# Mutating a minibinder against a bacterial N-acetyltransferase

The target was an N-acetyltransferase from Betaproteobacteria, possibly one domain of a larger protein. Its binding site combined a helix rich in lysine and arginine, the glycine-rich loop preceding it, and nearby helices and strands bearing aromatic side chains.

Target sequence: MSLHCEIRPATRDDIATIADLADRIWRTHYPGIIPAEQIDYMLAQRYSHAALLAQIEAADQWFDLALIDGKPAGFAQYYRSAPDEIKLDKLYLLPELHGKGYGSRLIYHVKKQARQLGGKTLILSVNKHNKKAISAYQHSGFVIRDSVMIDIGGGFVMDDYVMAKTL

Starting binder, 68 residues: SGPRSAEELLDIISDLPSEEEKKELKKAIKEGYKKSEGMSEEEREKYLQKYLAKEINKYHPYWDYLII

All structures and binding effects described here were computed, and none was measured. Each variant was compared with the baseline, meaning the best design up to that point. Mutations were always in the binder.

## 1. p.Tyr62Asp

The p.Tyr62Asp variant was predicted to bind about as well as the baseline. Loop residue Tyr62 had no steady contact, whereas aspartate hydrogen-bonded to the target backbone at Gly99, Lys100 and Gly103. Glycine-rich loops often cradle negative charges, but the cost of shedding water may have offset these bonds. Tyrosine stayed.

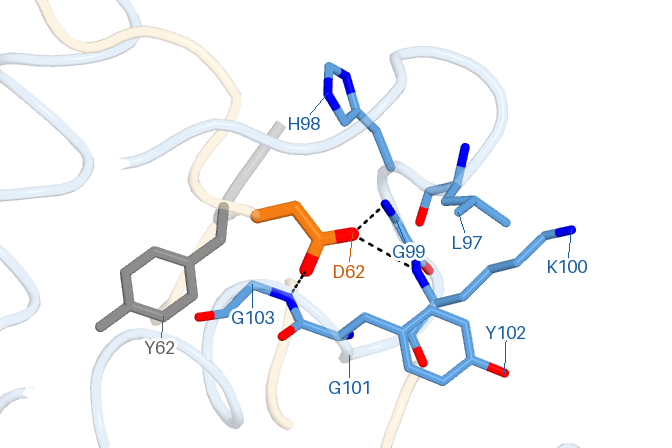
Close-up of p.Tyr62Asp, with the old side chain gray, the new one orange and target residues Leu97 to Gly103 blue. These views use one predicted model apiece and draw its polar contacts as dashes; the text goes by what most predictions agree on, which may be fewer bonds.

## 2. p.Leu66Asn

In the predictions, p.Leu66Asn left an about equally good binder. This tail position traded a backbone hydrogen bond to target Tyr30 for contact with target Tyr30 and Tyr92. Gains and losses elsewhere may also have balanced, and leucine was retained.

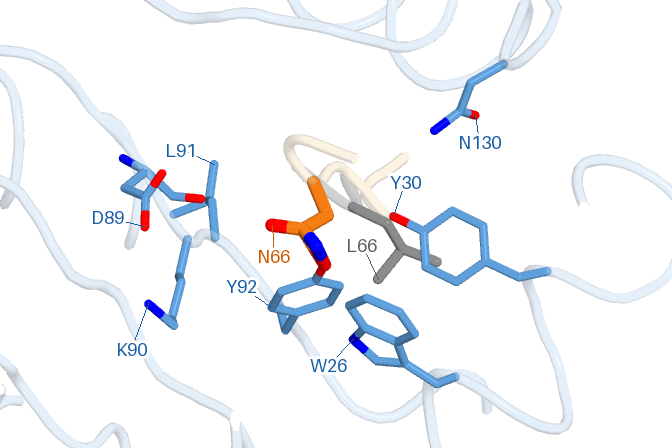
p.Leu66Asn beside target Tyr30, Leu91 and Tyr92.

## 3. p.Gly2Asn

p.Gly2Asn was a predicted gain for binding. Asparagine preserved this N-terminal loop's backbone hydrogen bond to target Arg105, while also resting against target His4 and bonding to the backbone of target Cys5. Its amide probably supplied an anchor that glycine could not. This variant became the baseline.

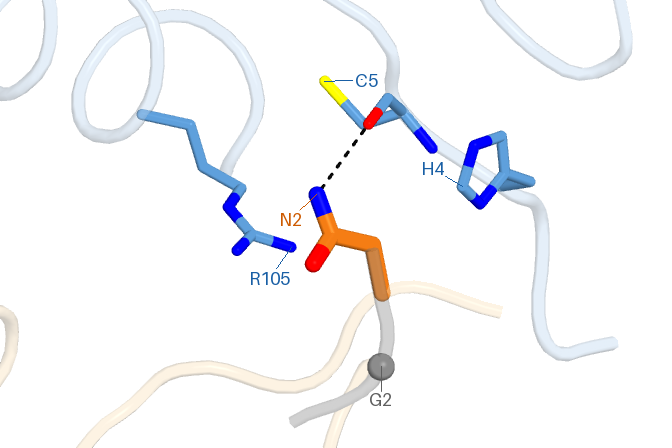
p.Gly2Asn with target His4, Cys5 and Arg105.

## 4. p.His60Phe

The p.His60Phe variant was predicted to bind far more tightly than the baseline. Just beyond helix 3, phenylalanine still lay against target Ser140 but gave up histidine's hydrogen bond to it. Binder Tyr62 gained hydrogen bonds to the target's Ser140, His139 and Ala136 backbone, so the nonpolar ring may have helped by letting its neighbor settle. The mutation was carried forward.

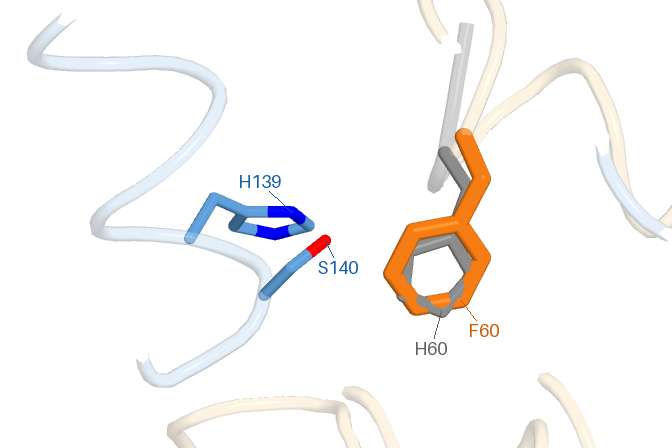
p.His60Phe beside target His139 and Ser140.

## 5. p.Arg4Pro + p.Asn57His + p.Tyr59His

As modeled, p.Arg4Pro + p.Asn57His + p.Tyr59His left a far weaker binder. Loop position 4 lost hydrogen bonds to the target's Ser104 and Gly101 backbone, and position 57 in helix 3 lost one to the target's Gly99 backbone. Position 59 kept its backbone bond to target His139. This variant alone could not apportion the blame, and it was dropped.

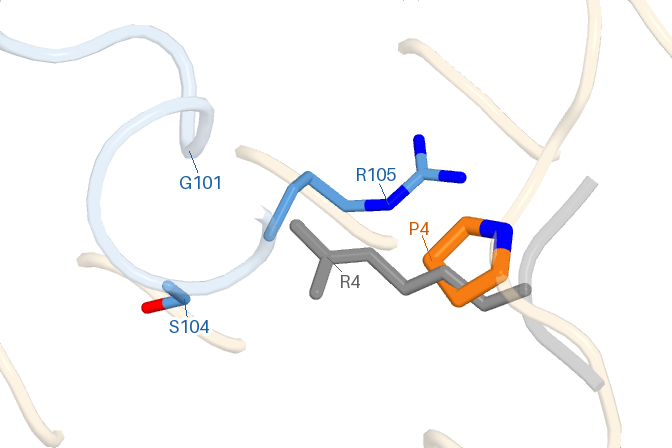
p.Arg4Pro with target Gly101, Ser104 and Arg105.

## 6. p.Glu7Leu + p.Ala53Thr + p.Asp64Gln

p.Glu7Leu + p.Ala53Thr + p.Asp64Gln was a large predicted loss, with no reliable placement on the target. The binder's helical Glu7 and Ala53 had only grazed the surface, but its tail residue Asp64 had bonded to the target backbone at Leu93, Gly99 and Gly103. Removing that carboxylate was a plausible, though unisolated, cause. The baseline stood.

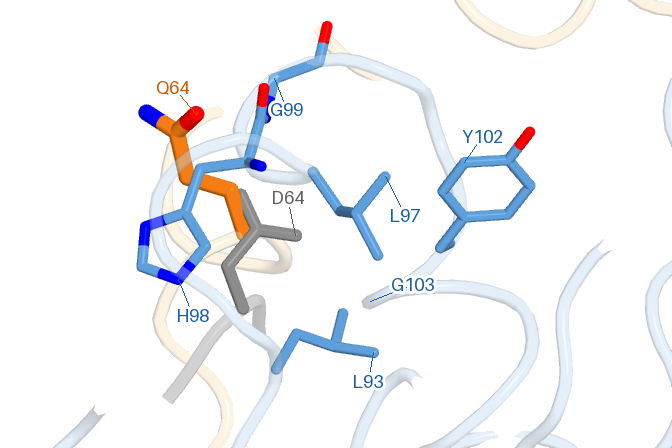
p.Asp64Gln laid onto the earlier design's pose, near target Leu93, His98, Gly99 and Gly103.

## 7. p.Tyr59His

The p.Tyr59His variant was expected to bind far less tightly than the baseline. This helix 3 position kept its backbone bond to target His139, but binder Tyr62 lost its bonds to target Ala136 and His139. The larger tyrosine may have supported the adjoining loop, and it was kept.

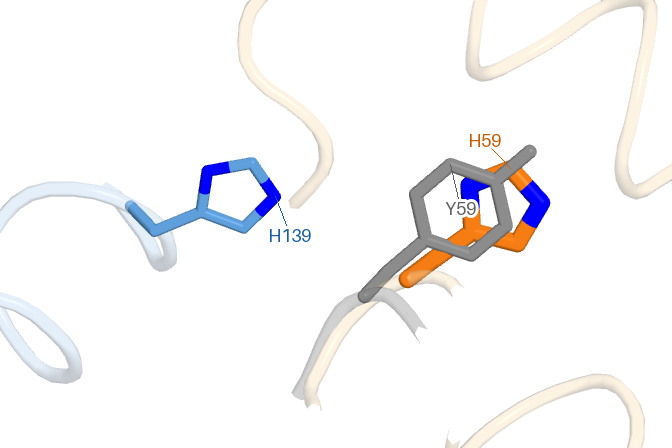
p.Tyr59His beside target His139.

## 8. p.Ala53Gln

p.Ala53Gln left a far weaker predicted binder. Glutamine reached from helix 3 to target Lys100, which alanine had only brushed, but binder Pro17 and Glu21 lost interactions with target His139. The longer side chain may have disturbed the fit elsewhere. The baseline was unchanged.

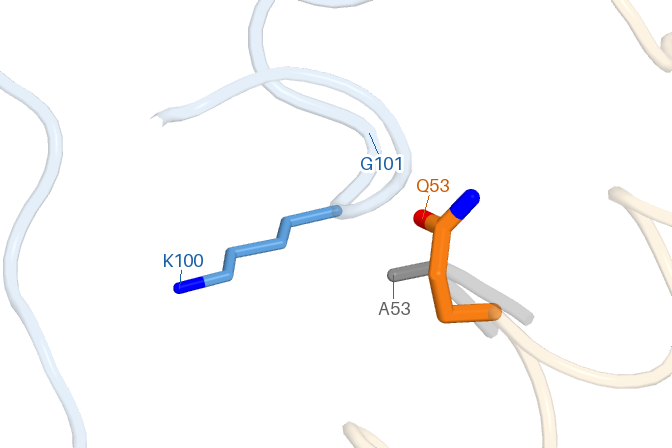
p.Ala53Gln with target Lys100 and Gly101.

## 9. p.Arg4Pro

Alone, p.Arg4Pro was a computed loss for binding. Proline still touched target Arg105 and removed a positive charge from beside it, but forfeited the hydrogen bonds to target Gly101 and Ser104. In this background, those bonds apparently outweighed the repulsion. The variant was set aside.

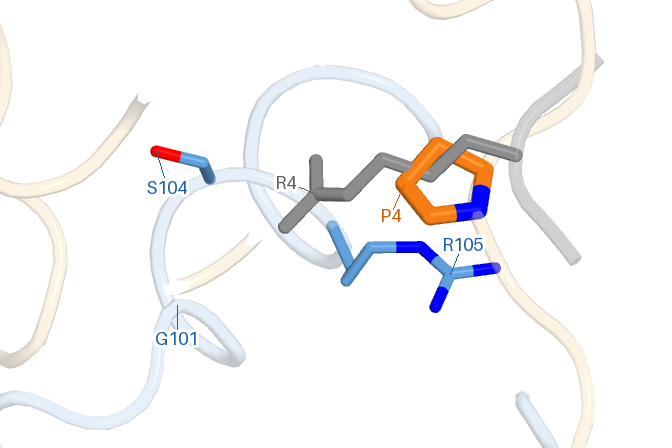
p.Arg4Pro beside target Gly101, Ser104 and Arg105.

## 10. p.Leu16Lys + p.Glu21Lys + p.Ile67Leu

The p.Leu16Lys + p.Glu21Lys + p.Ile67Leu variant was predicted to bind far less tightly, and its position was uncertain. Binder Glu21, in helix 2, had bonded to target His139, which loop residue Leu16 skimmed, while tail residue Ile67 had lain against target Ala133 and Tyr137. Extra lysines may have suited this basic site poorly, but no mutation was isolated or kept.

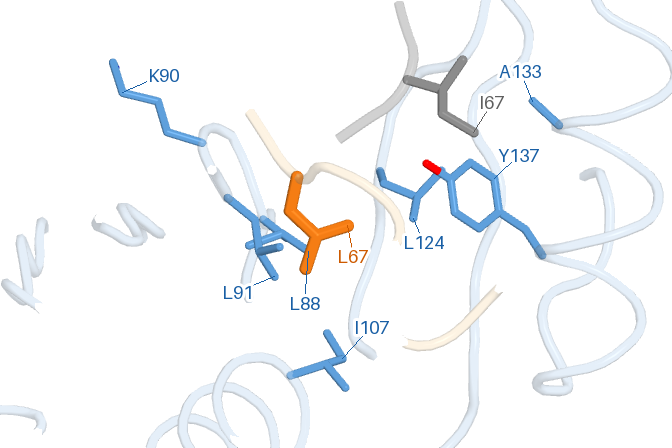
p.Ile67Leu laid onto the earlier design's pose, among target Leu88, Ala133 and Tyr137.

## 11. p.Asn2Gly + p.Tyr59His + p.Tyr62Asp

In the model, p.Asn2Gly + p.Tyr59His + p.Tyr62Asp left a far weaker binder that sat differently on the target. Binder Gly2 lost target His4 and Cys5, binder His59 scarcely reached target His139, and binder Asp62 lacked tyrosine's packing and hydrogen bonds along that same target helix. Several anchors seemed to loosen together, and the variant was discarded.

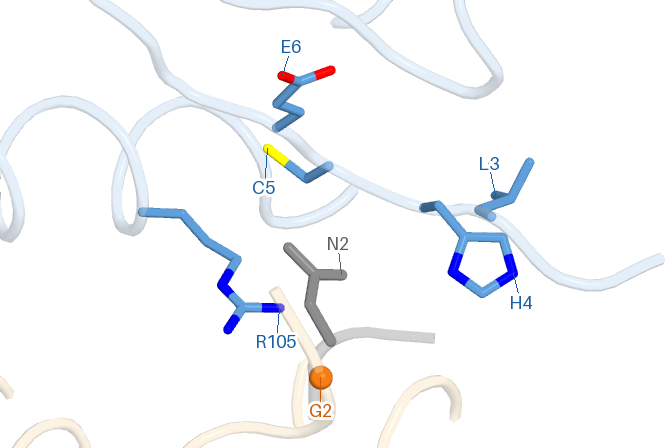
p.Asn2Gly with target His4, Cys5 and Arg105.

## 12. p.Arg4Pro + p.Leu10Glu + p.Ala53Gln

p.Arg4Pro + p.Leu10Glu + p.Ala53Gln was a predicted gain for binding. Binder Gln53 now hydrogen-bonded to the target's Lys100 backbone and Arg105, and nestled against its Gly101 and Tyr102. Position 4 again lost its hydrogen bonds, while position 10 in helix 1 had no steady contact before or after.

Two of these mutations had been unfavorable alone. Removing binder Arg4 may have made room for glutamine near target Arg105, although an indirect contribution from binder Glu10 could not be excluded. All three entered the baseline.

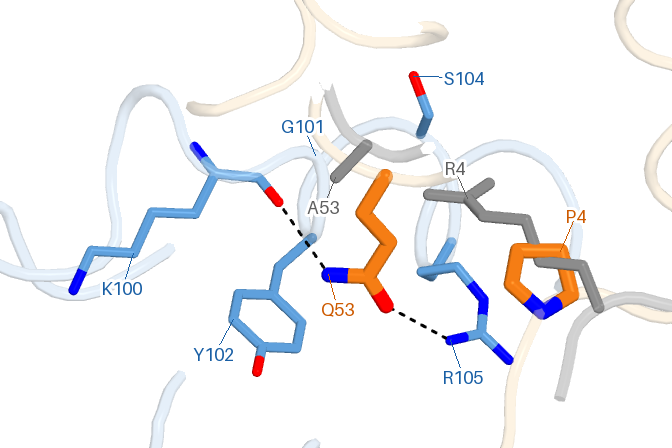
p.Ala53Gln + p.Arg4Pro with target Lys100, Gly101, Tyr102 and Arg105.

## 13. p.Tyr65Ile

The p.Tyr65Ile variant was expected to bind about as well as the baseline. Both side chains at this tail position met target His29, Tyr92 and His98, suggesting that nonpolar bulk sufficed without a ring. Tyrosine remained.

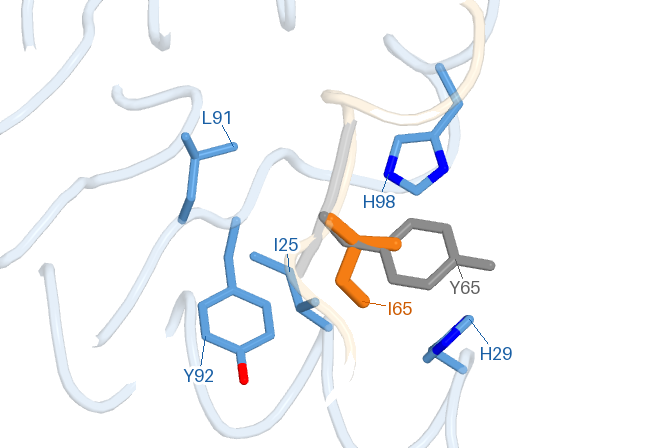
p.Tyr65Ile among target His29, Tyr92 and His98.

## 14. p.Glu8Ala + p.Pro17Val + p.Phe60Trp

p.Glu8Ala + p.Pro17Val + p.Phe60Trp left a far weaker predicted binder, without a trustworthy bound structure. Alanine could not replace the salt bridge from helix 1 to target Arg105, and both altered loop positions had leaned on target His139. Lost charge or altered shape could have been responsible, and none of the mutations was adopted.

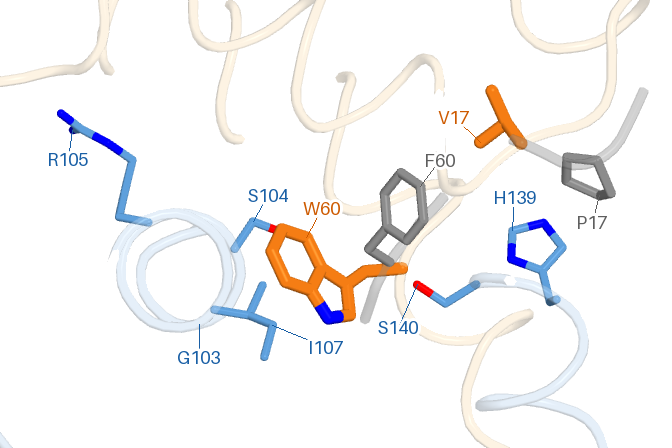
p.Phe60Trp + p.Pro17Val laid onto the earlier design's pose, near target Ser104, His139 and Ser140.

## 15. p.Ser1Arg + p.Leu16Val + p.Lys50Gly

p.Ser1Arg + p.Leu16Val + p.Lys50Gly was a large computed loss, and the binder could not be placed reliably. Binder Ser1 had shared a backbone bond with target Ser2, while binder Leu16 and Lys50 hardly reached the target. These contacts did not explain so large a loss, though glycine may have destabilized helix 3. The baseline held.

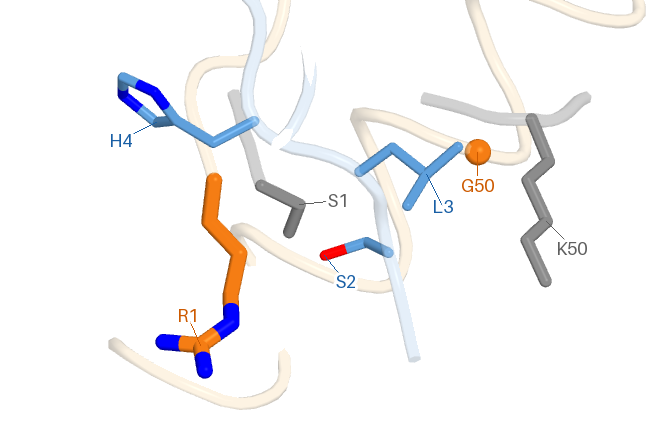
p.Ser1Arg + p.Lys50Gly with target Ser2, Leu3 and His4.

## 16. p.Glu7Phe + p.Glu8Trp + p.Tyr62Trp

The p.Glu7Phe + p.Glu8Trp + p.Tyr62Trp variant was predicted to bind far less tightly, with no dependable bound arrangement. Helix 1 lost two acids, including the partner of target Arg105, and a bulkier ring replaced the tyrosine that had bonded to target Ala136 and His139. Their separate effects were unknown, and the variant was dropped.

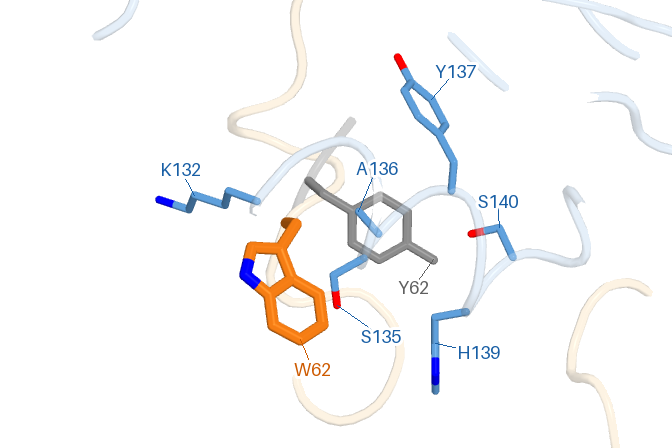
p.Tyr62Trp beside target Ala136, Tyr137, His139 and Ser140.

## 17. p.Asn2Glu

As modeled, p.Asn2Glu left a far weaker binder. Like glycine, glutamate held only the backbone bond to target Arg105, and binder Phe60 and Tyr62 also lost interactions with target His139. Asparagine's side chain can donate a hydrogen bond, which probably explained its advantage at target Cys5. It was retained.

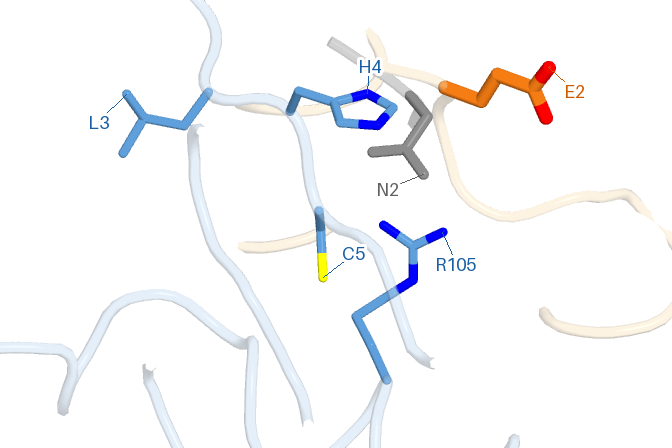
p.Asn2Glu with target His4, Cys5 and Arg105.

## 18. p.Tyr65Phe

p.Tyr65Phe was predicted to be roughly binding-neutral. Phenylalanine kept the contacts with target His29, Tyr92 and His98 and added target Tyr30. As with isoleucine, the hydroxyl appeared dispensable, and the baseline stayed as it was.

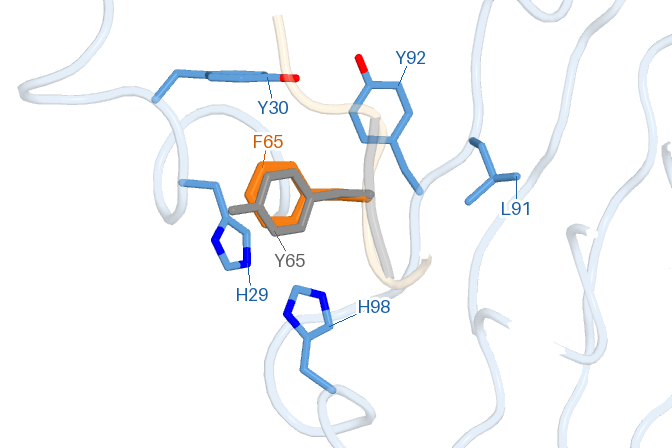
p.Tyr65Phe among target His29, Tyr30, Tyr92 and His98.

## What this target wanted from a binder

The best design was variant 12, carrying p.Gly2Asn + p.Arg4Pro + p.Leu10Glu + p.Ala53Gln + p.His60Phe. It was predicted to bind far better than the starting design, through a confidently modeled interface.

Final sequence: SNPPSAEELEDIISDLPSEEEKKELKKAIKEGYKKSEGMSEEEREKYLQKYLQKEINKYFPYWDYLII

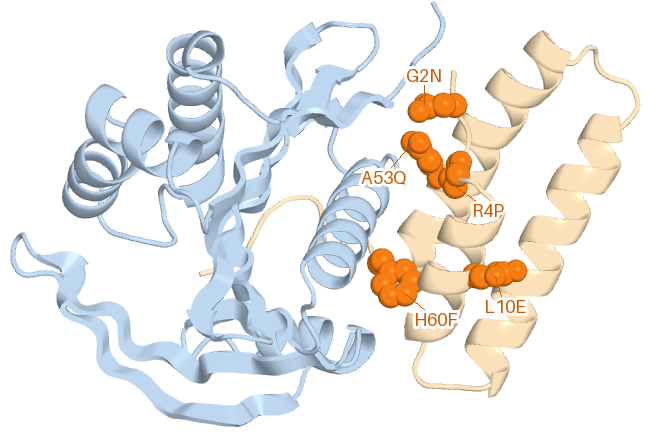
The final complex, with the target pale blue, the binder pale orange and side chains that differ from the start as orange spheres.

The predictions favored a binder that met the basic surface with acids: its Glu8 paired with target Arg105, its Asp11 with target Lys111 and Arg115, and its Asp15 with target Lys111 and Lys165. They also favored amides facing the target backbone at binder positions 2 and 53, although Gln53 was favorable only in the company of Pro4 and Glu10.

Toward the binder's C-terminus, they preferred Tyr59 and Phe60 to histidine, apparently to hold Tyr62 against the target helix bearing His139. Binder Trp63 covered a hydrophobic patch including target Ile107 and Phe142, and binder Asn57 and Asp64 bonded to the glycine-rich loop, though none of these three was tested alone. Position 65 accepted tyrosine, phenylalanine or isoleucine.

The changes to avoid, according to the predictions, were glycine or glutamate at position 2, histidine at 59 or 60, and Pro4 or Gln53 on its own. Combinations removing binder Glu8, Glu21 or Asp64 were also strongly disfavored, although the accompanying mutations may have shared the blame.